# Fitting a nanobody to the helices of a DUF222 protein

An arginine projects from a helix of the target, a DUF222 domain-containing protein from Mycobacteriales, and the starting nanobody met it with an aspartate. All structures and binding effects described here were inferred by computation, not observed in experiments.

Target sequence: MSAVELLGQAQRILNEPRPDGLSSRMAAFLARQALEQLIEQRCERLGAPVAWASTRSKLVVLRSLDSEEAADSAAIAWNRLSSACHVHAFELQPSAAEVRHLCGVVASLLPA

Starting nanobody: QVQLVESGGGLVQVGGSLRLSCVVSGSVSNILAIGWYRQAPGKRREMVADIDIGGILNYAGSVKGRFTISRDNAKKTSYLQMNNVKPEDTGVYYCRLDFREPYWGQGTQVTVSS

Residues are numbered sequentially along each chain, without an antibody numbering scheme. That arginine, target R12, formed a salt bridge with binder D52 in CDR2. CDR1 lay against target Q11, C103 and A107, while CDR3 reached Q11, N15 and the helix around G104. Each design was built on, and compared with, the best one so far, called the template.

## 1. A33L

Binder A33, in CDR1, rested against target Q11. Replacing it with leucine lowered predicted affinity. The leucine reached both Q11 and R12, but binder L32 lost Q11, and CDR2 lost contact with target L7 and G8. The extra bulk probably displaced its neighbours.

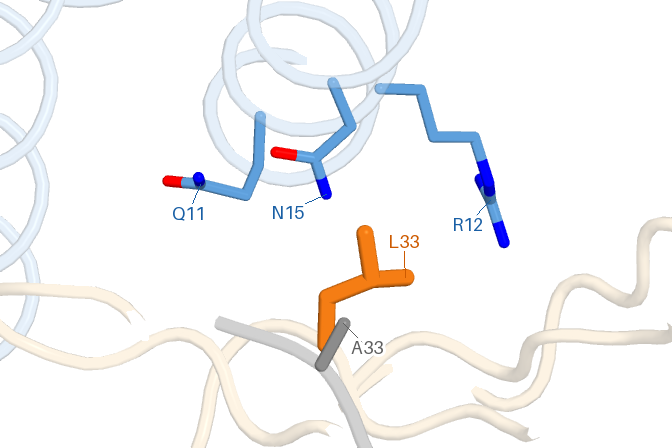
A33L beside target Q11, R12 and N15, with the old side chain gray, the new one orange and target residues blue. Dashes in these pictures mark polar contacts in a single prediction; only those that persist from model to model count as bonds in the text.

## 2. I56G

In CDR2, binder I56 only grazed target R12. With glycine there, computed binding went down. The position no longer made steady contact, and glycine may also have left the loop too flexible.

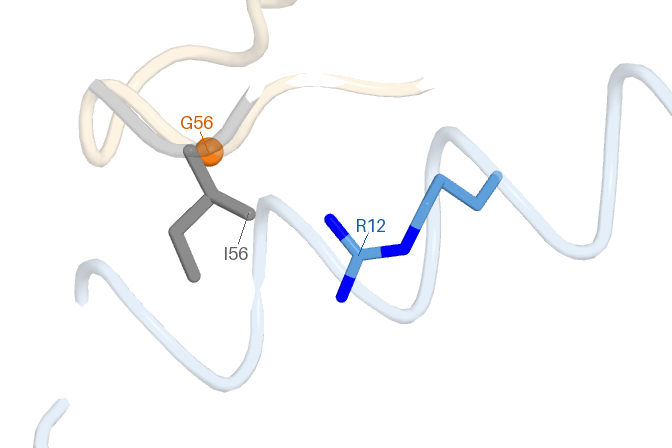
I56G near target R12.

## 3. S29R and D52Y

Binder S29, in CDR1, had no lasting contact, while D52 touched target G8 and paired with R12. With arginine at 29 and tyrosine at 52, the modelled interface improved, and this design became the template.

R29 brushed target S108 and L110 to A112. Y52 gave up the salt bridge but lay against G8, Q11 and R12, and binder N58 gained a hydrogen bond to target E16. An aromatic ring can cover long polar side chains well, although this design alone could not divide the credit between the changes.

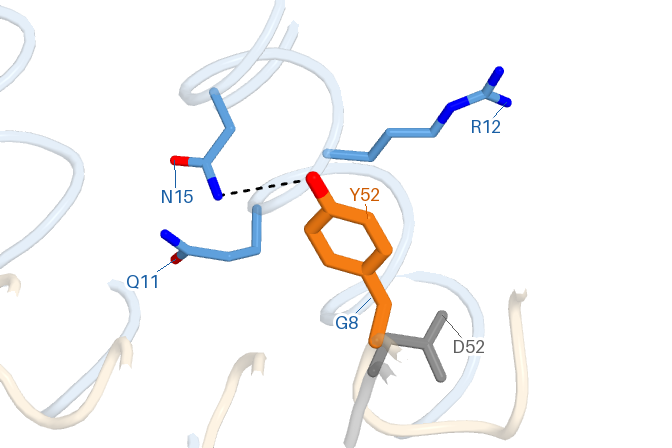
D52Y with target G8, Q11, R12 and N15.

## 4. Y52L

Leucine replaced the binder tyrosine that spanned target G8, Q11 and R12. Predicted affinity was much lower. L52 kept Q11 and R12 but missed G8, and the bond from binder N58 to target E16 disappeared. Hydrophobicity alone seemed a poor substitute for a broad, flat ring.

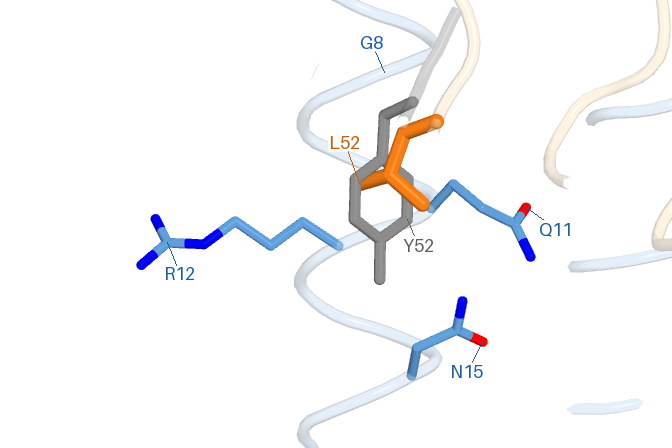
Y52L with target G8, Q11, R12 and N15.

## 5. D98N

Binder D98, in CDR3, touched target Q11 and hydrogen-bonded to N15. Swapping it for asparagine sent computed binding sharply down. No reliable pose emerged. Since the two residues are nearly the same shape, the negative charge or the pair of hydrogen-bond-accepting oxygens probably mattered.

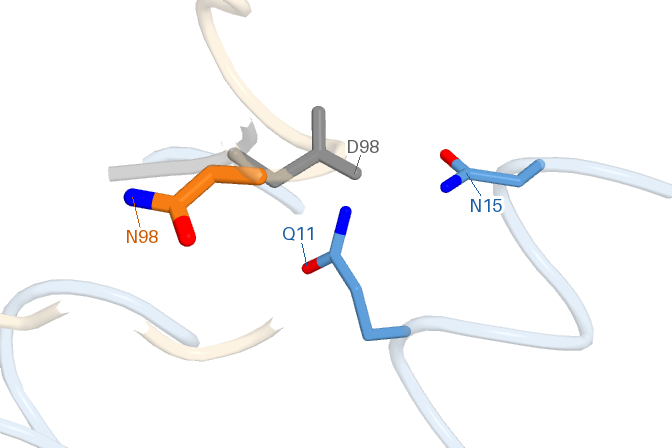
D98N laid onto the template's pose, with target Q11 and N15.

## 6. F99L

The next CDR3 residue, F99, had no stable contact with the target. Leucine here gave higher predicted affinity and was carried forward. L99 itself only skimmed target R100, but the binder's own R100 regained contacts with target H101 and V105. The effect may have been indirect, with the smaller side chain letting the loop settle.

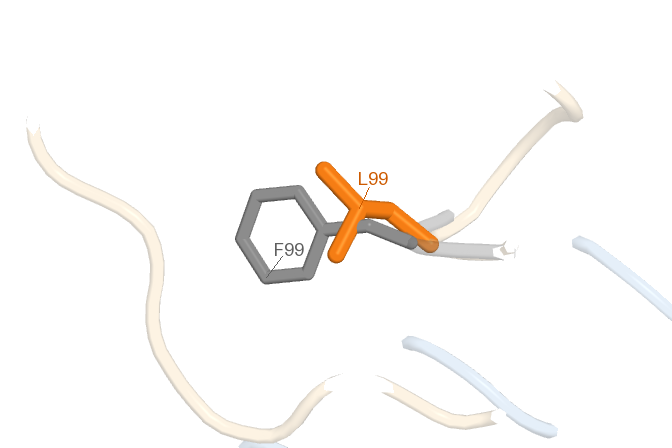
F99L, with no target residue close enough to be drawn.

## 7. I56Y

In the current template, binder I56 sat against target G8 and Q9. With tyrosine in its place, the modelled interface deteriorated badly. The nanobody had no convincing placement, perhaps because a large, rigid ring could not fit so close to the helix.

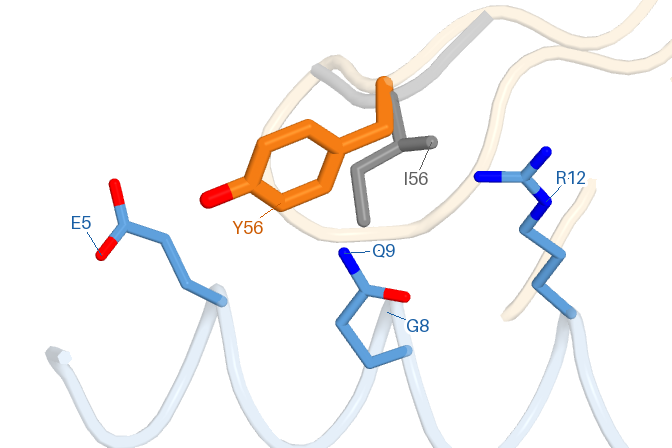
I56Y laid onto the template's pose, with target E5, G8, Q9 and R12.

## 8. G54D

Binder G54, in CDR2, made only glancing contact with target V4 and E5. Computed binding went up with aspartate, making this the new template.

D54 packed against both residues and formed a salt bridge with target R12. Binder Y52 lost G8 but gained a hydrogen bond to target N15, and CDR1 added contacts with A107 and L110. R12 now had an acidic partner as well as a ring against it, a plausible source of the gain.

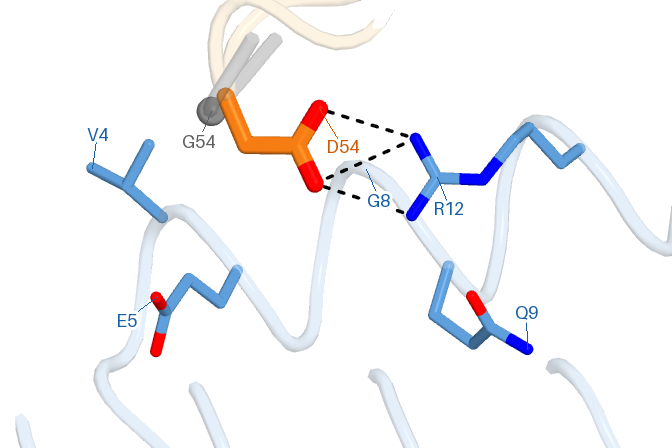
G54D with target V4, E5, G8, Q9 and R12.

## 9. Y52D

Binder Y52, now covering target Q11 and R12 and bonded to N15, was returned to aspartate. Predicted affinity fell steeply. There was no dependable pose to inspect. With R29 still present, this showed that the tyrosine mattered in its own right in this template, though placing a second acid near binder D54 may have added to the loss.

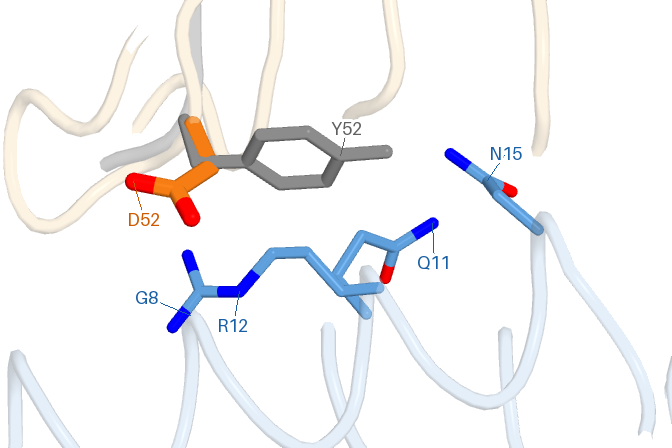
Y52D laid onto the template's pose, with target G8, Q11, R12 and N15.

## 10. N30I and L32Y

In CDR1, N30 hydrogen-bonded to the backbone of target A107 and touched L110, while L32 nestled among target L7, Q11, C103 and A107. Changing them to isoleucine and tyrosine brought a large drop in computed binding. The complex could not be modelled with confidence. Tyrosine may have overfilled the leucine's niche, but the two changes could not be separated.

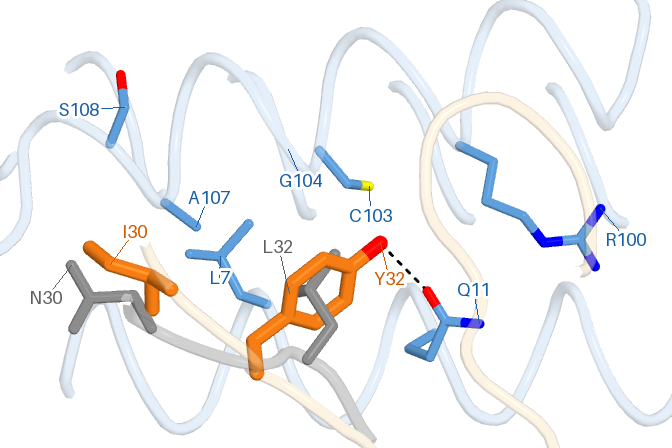
N30I and L32Y with target residues including L7, Q11, C103 and A107.

## 11. R96N

Binder R96, in CDR3, hydrogen-bonded to target N15 but also sat near the like charge of target R100. On changing it to asparagine, the modelled interface deteriorated severely. N96 made no steady contact, binder D98 shifted its hold on target Q11, and binder N58 lost target E16. The arginine's reach apparently outweighed any repulsion.

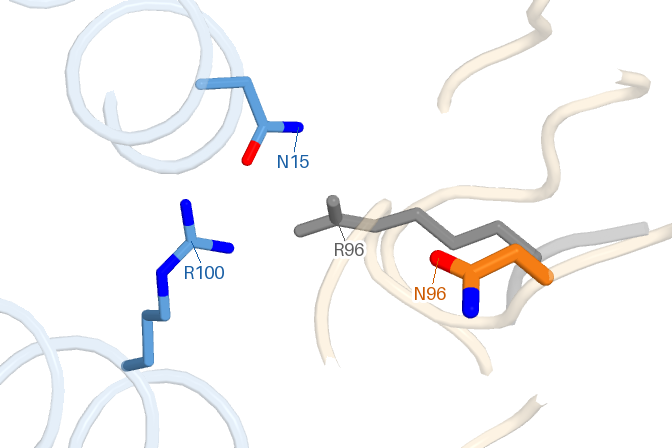
R96N with target N15 and R100.

## 12. I56Q

By this point binder I56 leaned on target R12. Glutamine left predicted affinity about the same, so the template kept isoleucine. Q56 made the same contact. Taken with glycine and tyrosine, this suggested that moderate size counted for more here than polarity.

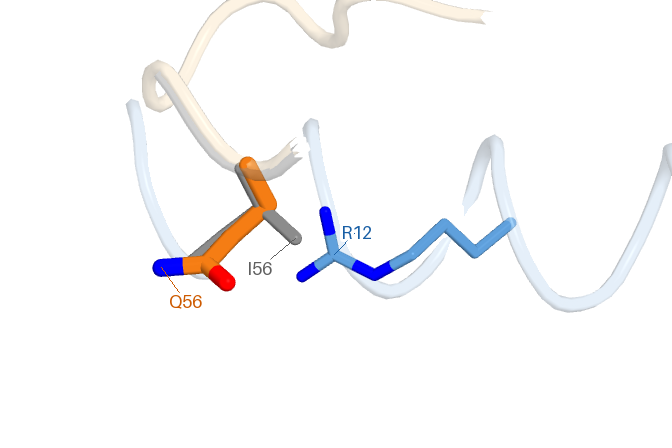
I56Q beside target R12.

## 13. Y52R

Arginine took the place of binder Y52 and its contacts with target Q11, R12 and N15. Computed binding went down a long way. R52 lay against G8 and Q9 instead, and the salt bridge from binder D54 to target R12 broke. The new positive charge may have repelled R12 or competed for the aspartate.

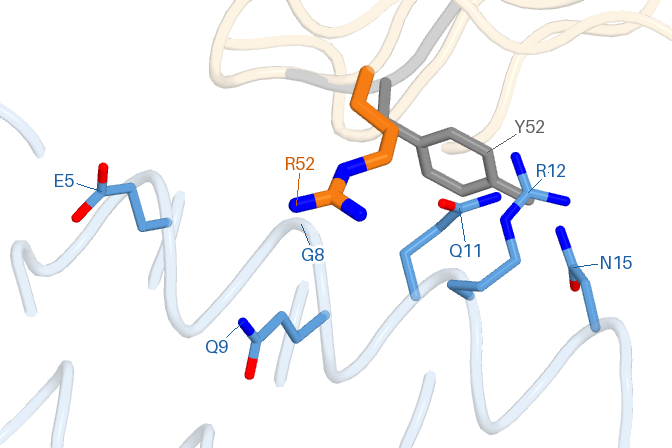
Y52R with target residues including G8, Q9, Q11, R12 and N15.

## 14. Y52E

Glutamate was next to replace the binder tyrosine over target Q11, R12 and N15. Predicted affinity was far lower. No trustworthy pose was found. Although its charge complemented R12, glutamate lacked the ring, as did every other alternative tried here.

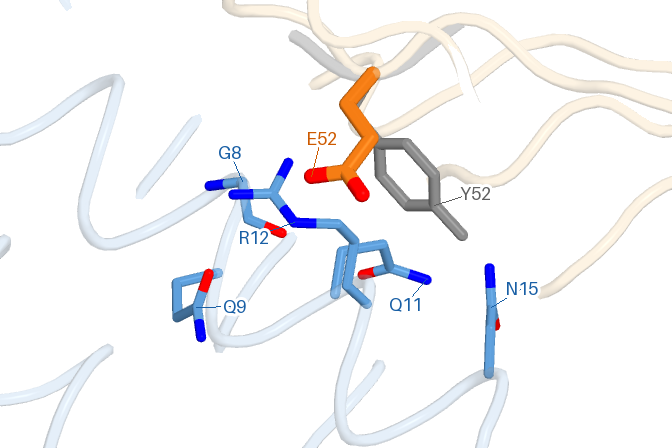
Y52E laid onto the template's pose, with target G8, Q9, Q11, R12 and N15.

## 15. D54E

Binder D54, which touched target V4 and E5 and paired with R12, was lengthened to glutamate. The modelled interface deteriorated greatly. The pose shifted, E54 had no lasting contact, and binder Y52 and R96 both lost their bonds to target N15. Because the charge was unchanged, side-chain geometry was the likely cause.

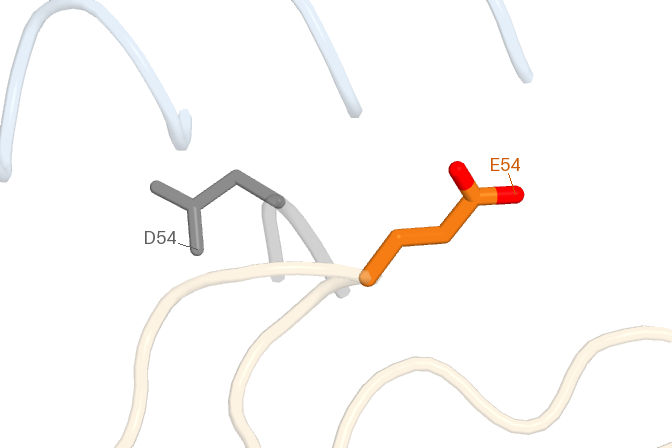
D54E with the old binder laid onto the new pose, and no target residue close enough to be drawn.

## 16. N30W

Binder N30, bonded to the backbone of target A107 and touching L110, became tryptophan. Computed binding held roughly steady, and the template stayed. W30 lost the hydrogen bond but packed against A107 and L110, while binder L32 lost A107. The ring's surface may have offset those losses. This tolerance cast suspicion on L32Y in design 10, without proving it responsible.

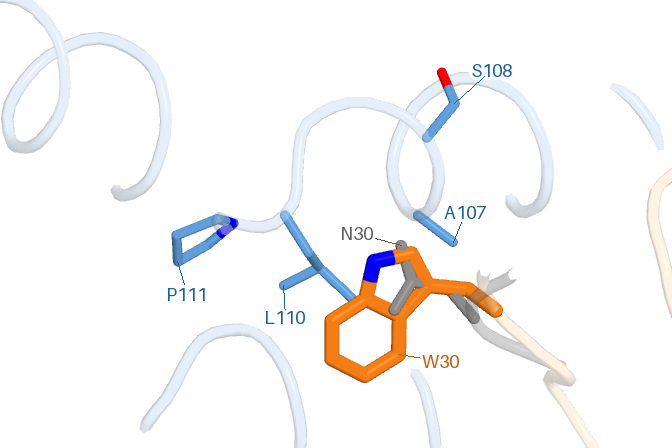
N30W with target A107, S108, L110 and P111.

## What this target wants

The best was design 8, carrying S29R, D52Y, G54D and F99L. Its predicted affinity was far higher than that of the starting nanobody, and its interface was modelled with confidence.

Its sequence: QVQLVESGGGLVQVGGSLRLSCVVSGSVRNILAIGWYRQAPGKRREMVADIYIDGILNYAGSVKGRFTISRDNAKKTSYLQMNNVKPEDTGVYYCRLDLREPYWGQGTQVTVSS

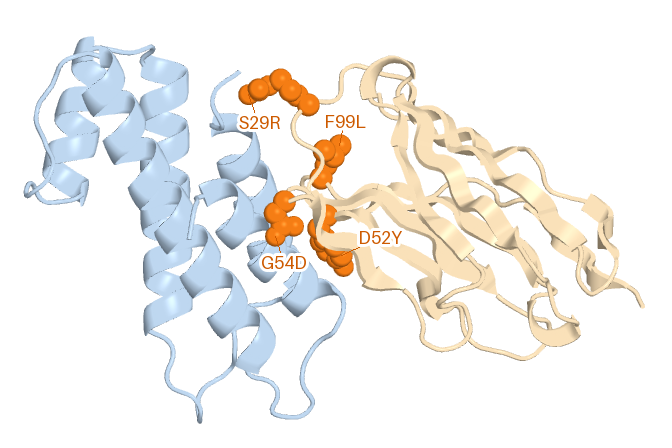
The whole final complex, with the target pale blue, the binder pale orange and side chains that differ from the start as orange spheres.

The predictions favored a binder organized around target Q11, R12 and N15. In CDR2, that meant tyrosine at 52 to cover Q11 and R12 and bond to N15, a short acid at 54 to pair with R12, and a medium-sized side chain at 56. In CDR3, it meant arginine at 96 and aspartate at 98 for hydrogen bonds to N15, with leucine preferred over phenylalanine at 99.

In CDR1, the favored design kept leucine at 32 between the target's helices and a small residue at 33, while position 30 accepted asparagine or tryptophan. Binder R29 bonded to the backbone of target S108 and L110, though its contribution was never isolated.

The predictions argued against losing the ring at 52, lengthening the acid at 54, putting glycine or tyrosine at 56, adding bulk at 33, combining N30I with L32Y, or replacing the charged residues at 96 and 98 with asparagine.